Editing a nanobody against an actinomycete ABM domain protein

Target, an ABM domain-containing protein from Actinomycetes: MVVFVNKLTLIGAAEDLESRYAKVAEYMRTRPGLVSYVLSRSQKDPSTYYNIAEWTDEESFRAALQEPEFRSRLDRLTGVIKGEPHLTEPVLRYDAAN

Starting binder, a 122-residue nanobody: EVQLQASGGGFVQPGGSLRLSCAASGADLSRFWMGWFRQAPGKEREFVSAISTPKGTRHYYADSVKGRFTISRDNSKNTVYLQMNSLRAEDTATYYCAWWGVDDDGTLYTYWGQGTQVTVSS

Predicted structure:
Amino acid sequence: MVVFVNKLTLIGAAEDLESRYAKVAEYMRTRPGLVSYVLSRSQKDPSTYYNIAEWTDEESFRAALQEPEFRSRLDRLTGVIKGEPHLTEPVLRYDAAN
Amino acid sequence: EVQLQASGGGFVQPGGSLRLSCAASGADLSRFWMGWFRQAPGKEREFVSAISTPKGTRHYYADSVKGRFTISRDNSKNTVYLQMNSLRAEDTATYYCAWWGVDDDGTLYTYWGQGTQVTVSS
Repeated sequence: MVVFVNKLTLIGAAEDLESRYAKVAEYMRTRPGLVSYVLSRSQKDPSTYYNIAEWTDEESFRAALQEPEFRSRLDRLTGVIKGEPHLTEPVLRYDAAN
Repeated sequence: EVQLQASGGGFVQPGGSLRLSCAASGADLSRFWMGWFRQAPGKEREFVSAISTPKGTRHYYADSVKGRFTISRDNSKNTVYLQMNSLRAEDTATYYCAWWGVDDDGTLYTYWGQGTQVTVSS
């Protein structure tokens, strides 16, 4: 289990980020090993977003990120955001059951 | 320092063939994905073809080139090839080779080669 956390700083329009990220997410959720994701916008600083994605393992994450279709969609975010990515291992985790 | 040398571009008539090659030096690139992108004047750079790492035998093609282009790699020469058959005017572009991987923080990074011009004209 790995959690990818990427702090995204807007350098373009927020509408461009959100629409282009939606295309990334459309592909991402078809990839083996994706468990969940959220793209969140900071309430105090609207120029800051967080992309948080949970993957079953690091290998699945790395394989997905390198595929040409995923890469092509990611490349469209160039000039829209500056990322500060971190690939992390969960230390504590709780899921409230529905 | 990684250096990528692309070659094999040129002038060709419609229906003709060219073979592009891209040799790498400065690192063991057998663990990277390799591929080709192209950019025509006034257009954005677009994906053409990719080949996975050495264990993977997966070959990827843009829809516009499927059945006409074939990608291959020779790890002993650190080289990727693109065989382009049945060339059309719309294939005219600068072709760039690229090698990419993912770092420890999860960043996709790319090494770009110099472009090679392919011109398809009667």

The site is mostly a helical stretch of the target, from F61 to R76, with strand residues F4 and P85 to L87 alongside. At the start, binder W33, F47, A50 and Y60 gather around target P68, while binder F37, W100, L108 and T110 meet target R71. The binder's CDR3 loop also reaches target R62 and L87. Numbering is sequential along each chain and follows no antibody scheme.

All structures and binding outcomes here are model predictions, with nothing measured in an assay. Each step edits the binder and is compared with the parent sequence, the best design up to that point.

Step 1. A50F in CDR2, with W100Y and T110Q in CDR3, is predicted to be strongly deleterious. In the parent, binder A50 rests against target P68, W100 hydrogen-bonds to the backbone of target Q66, and T110 hydrogen-bonds to target R71. The variant cannot be placed reliably. Phenylalanine may crowd the proline, but any of these edits could be responsible.

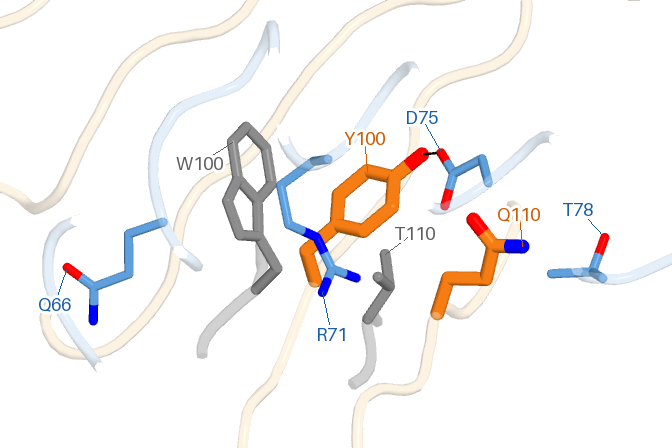
W100Y and T110Q near target Q66, R71 and D75, with old side chains in gray, new ones in orange and target residues in blue. These views use one predicted model apiece and draw its polar contacts as dashes; the discussion ignores those that don't recur across predictions.

Step 2. D103I, G106L and T110P, all in CDR3, rank far worse, and the binding geometry becomes uncertain. Proline removes the hydroxyl that binder T110 offers target R71. Leucine adds bulk where binder G106 only grazes target F4, F61 and L65. Either might matter, as might replacing binder D103, whose backbone bonds to target R62.

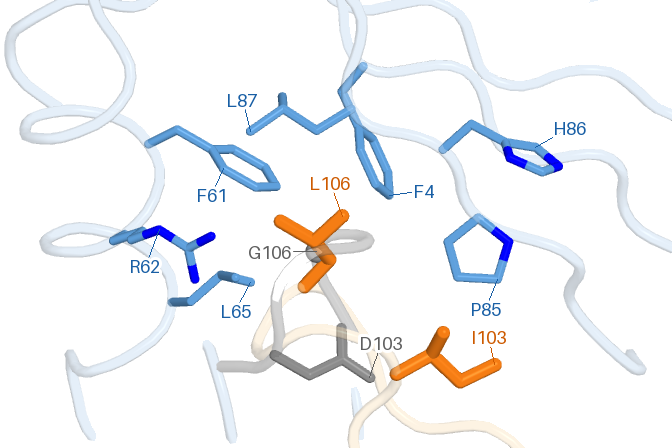
G106L and D103I near target F4, F61, R62, L65 and L87.

Step 3. With D104G and T110W, predicted affinity is lower. The edits remove the side chains behind a salt bridge to target R62 and a hydrogen bond to target R71, respectively. Losing these polar partners is a plausible cause, although no dependable complex is available to check. The starting design remains the parent.

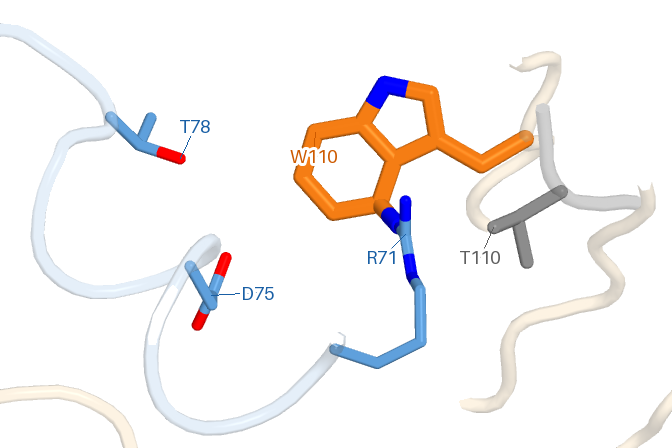
T110W near target R71, D75 and T78.

Step 4. W33Y in CDR1, with D103G and T107E in CDR3, is predicted to be beneficial. Tyrosine keeps contact with target Q66, whereas tryptophan also covered E67 and P68. Binder G103 loses the backbone bond to target R62, and binder E107 leans on target P85, which threonine hardly reached. In the framework, binder R45 gains a salt bridge to target D75, and F37 and E44 gain packing with target S72 and R76. Binder L108 leaves target L65. The interface seems to resettle, with no single edit clearly responsible, and all three enter the parent sequence.

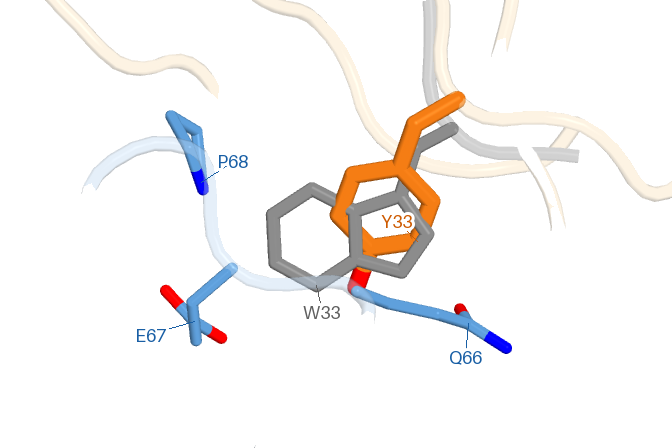
W33Y near target Q66, E67 and P68.

Step 5. The CDR3 variant carrying G103R, D104E and L108H is inferior by the score. Positions 103 and 104 both make backbone bonds to target R62, but the salt bridge from 104 disappears. Histidine touches target L65 and L74, where leucine lay against F70, R71 and L74. Binder F37 and T110 also lose packing with target R71. New backbone bonds to that arginine, from binder G101 and Y109, apparently do not compensate.

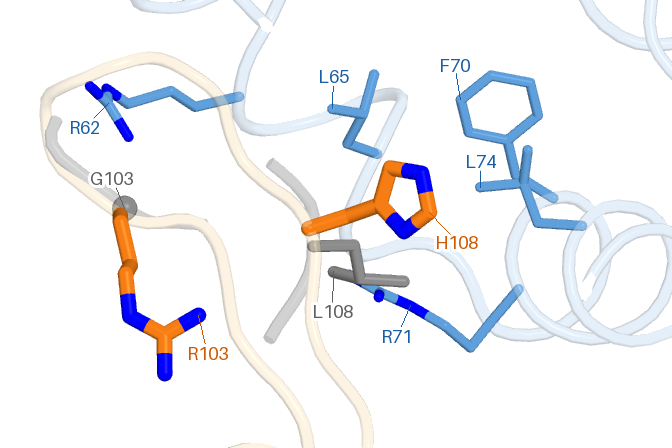
L108H and G103R near target R62, L65, F70, R71 and L74.

Step 6. M34S, in CDR1, is expected to enhance affinity and is carried forward. Neither methionine nor serine makes lasting contact with the target, so the contacts do not explain the gain. This position usually faces the nanobody core, and an indirect effect on the loop is possible.

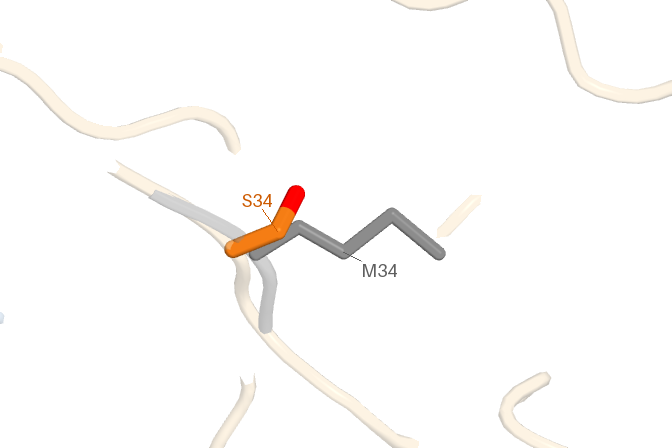
M34S, with no target residue close enough to draw.

Step 7. L108M ranks worse. Methionine keeps target F70 and L74 but trades R71 for L65. Binder V102 loses packing with target R62, while binder D104 gains a backbone bond to it. Both side chains are hydrophobic, so shape probably matters, with branched leucine fitting better beside target R71.

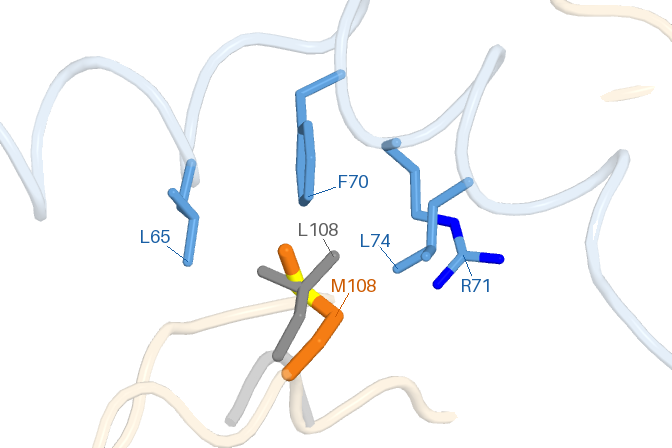
L108M near target L65, F70, R71 and L74.

Step 8. Predicted affinity is higher with T57P in CDR2 and Y109I in CDR3, and both join the parent sequence. Neither position holds a steady target contact before or after. Proline and isoleucine might restrain their loops, but the contacts give no explanation and the two effects cannot be separated.

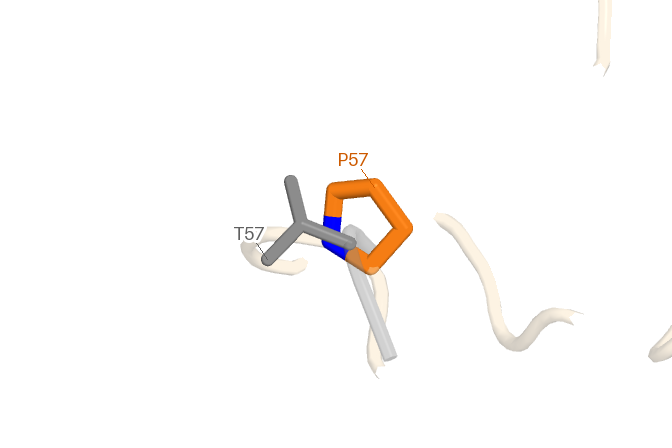
T57P, with no target residue near enough to show.

Step 9. Y33A, R58I and G106T together are expected to reduce affinity sharply, and no trustworthy placement emerges. Alanine removes the ring that now covers target Q66 and P68. Isoleucine cannot form the salt bridge that binder R58, in CDR2, makes with target E67. Threonine adds a branch close to target F4, F61 and L87. Each is a plausible cost.

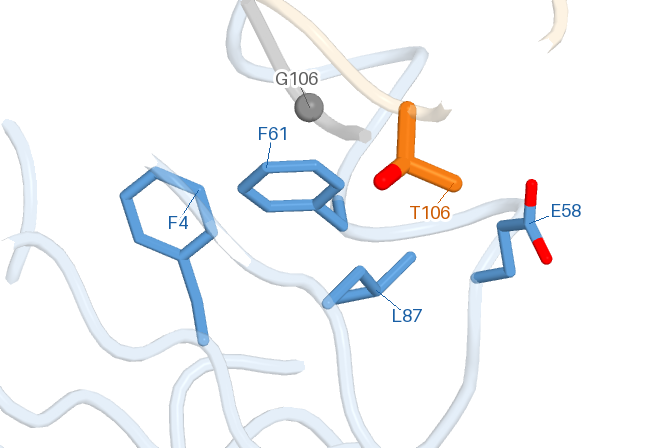
G106T near target F4, E58, F61 and L87.

Step 10. R31S in CDR1 and V102I in CDR3 are predicted to be deleterious. Binder S31 gains a backbone bond to target Q66, and I102 keeps all of valine's contacts with target R62, L65 and Q66. Binder L108, however, loses target F70. The larger isoleucine may nudge the loop, though the contacts explain this result only weakly.

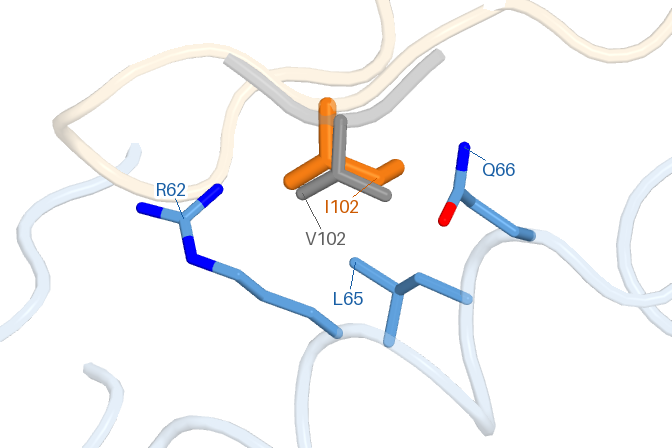
V102I near target R62, L65 and Q66.

Step 11. Y33W, which restores the starting residue, ranks worse. Tryptophan adds a hydrogen bond to target Q66 and contact with target E67. Elsewhere, binder R58 loses its salt bridge to target E67, F37 loses target S72, and R45 loses its backbone bond to target R76. The larger ring appears to gain local contacts at the expense of the wider fit. This isolates a preference for tyrosine in the current parent.

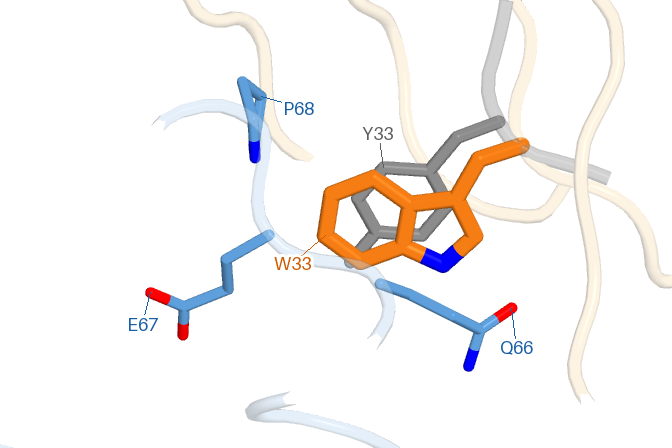
Y33W near target Q66, E67 and P68.

Step 12. Predicted affinity is far lower with Y33L and A50V. Both binder positions touch target P68 in the parent, and the variant's placement is too uncertain to read. Aromatic rings pack well against proline, so losing the ring at 33 may hurt, as may crowding from valine at 50.

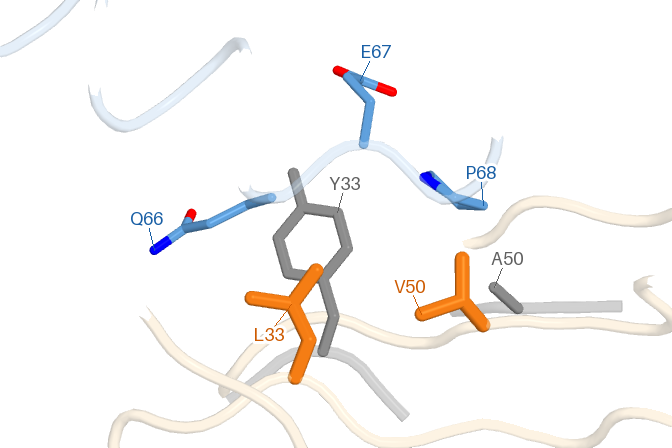
Y33L and A50V near target Q66, E67 and P68.

Step 13. K55R, in CDR2, is predicted to be roughly neutral. It preserves the positive charge, and neither side chain engages the target consistently. The parent keeps lysine.

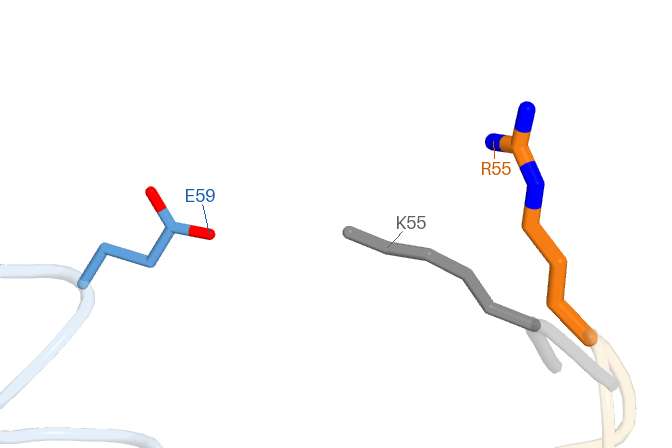
K55R near target E59.

Step 14. G106I is predicted to be strongly deleterious. Isoleucine presses against target F61, R62 and L87, where glycine made only glancing contacts. Binder D105 loses its backbone-to-backbone bond with target L87, and binder F37 and R45 lose contacts with target R71 and R76, although G101 gains a backbone bond to target R71. A side chain here probably pushes the loop off the strand. That would also fit the leucine and threonine variants in steps 2 and 9.

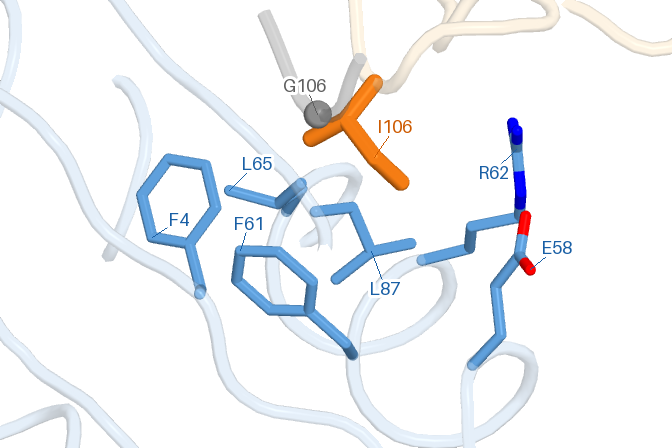
G106I near target F4, F61, R62, L65 and L87.

Step 15. The combination of Y33F, G103E and L108F is far inferior by the score. Binder F33 keeps target Q66 and P68, and E103 keeps the backbone bond to target R62 that glycine now makes. Binder F108 touches target L65 in place of F70, R71 and L74, while binder V102 loses target Q66. Position 108 is a suspect because histidine and methionine also gave up target R71, but it is not isolated here.

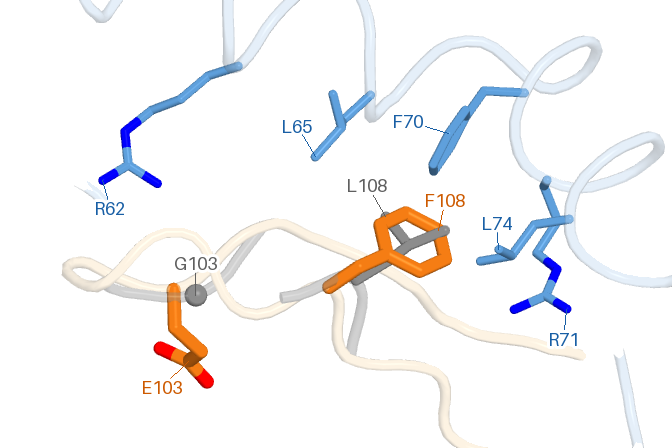
L108F and G103E near target R62, L65, F70, R71 and L74.

Step 16. Y33Q with D104Q ranks much worse. Binder Q33 retains target Q66 but leaves P68. Binder Q104 keeps the backbone bond to target R62 but lacks a negative charge to complement it. Binder E44, Y60 and L108 lose packing with target R76, E67 and F70, while F47 gains target S72. Either edit could underlie this loosening.

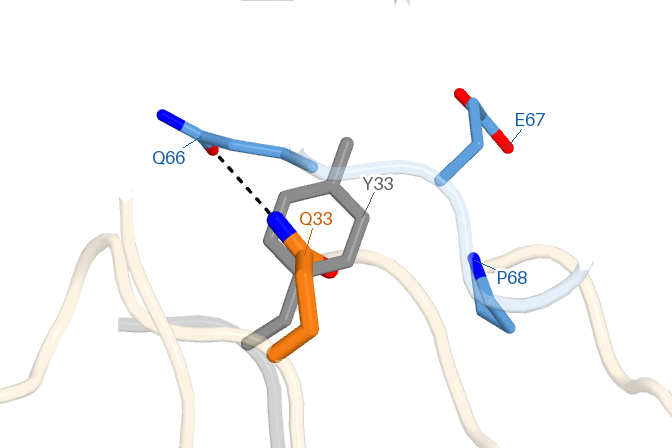
Y33Q near target Q66, E67 and P68.

The best design is the parent sequence from step 8, carrying W33Y, M34S, T57P, D103G, T107E and Y109I. It ranks far better than the start, and its interface is predicted with confidence.

Final binder: EVQLQASGGGFVQPGGSLRLSCAASGADLSRFYSGWFRQAPGKEREFVSAISTPKGPRHYYADSVKGRFTISRDNSKNTVYLQMNSLRAEDTATYYCAWWGVGDDGELITYWGQGTQVTVSS

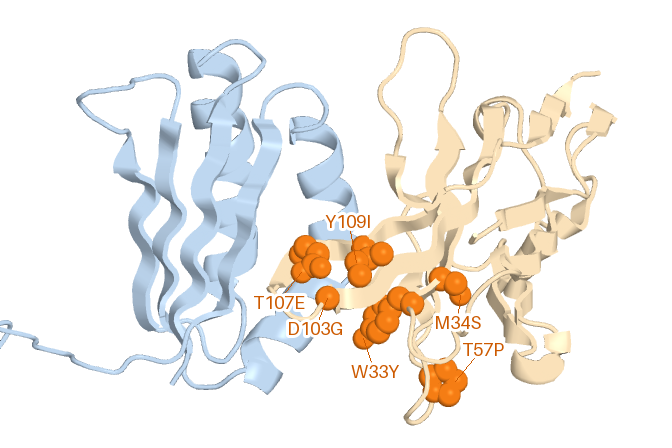
The final complex, with the target in pale blue, the binder in pale orange and side chains that differ from the start as orange spheres.

For this target, the predictions favor a binder that covers the helical stretch while keeping CDR3 against the neighboring strand. Target P68 is enclosed by binder Y33, F47, A50, Y60 and W100. Tyrosine is preferred to tryptophan at 33. Nonaromatic residues there, and larger ones at 50, appear only in poorly ranked combinations.

Target R71 is held by binder F37, W100, L108 and the small hydrogen-bonding T110. Leucine is the favored shape at 108, where it also reaches target F70 and L74. Around the edge, binder E44, R45 and R58 supply opposite charges for target R76, D75 and E67.

In CDR3, the predictions favor backbone bonds from binder V102, G103 and D104 to target R62, and from binder D105 to target L87. Avoid bulk at 106, where glycine appears to let the loop lie close, and avoid adding local contacts that displace others. Positions without target contact, such as 34, are also worth varying.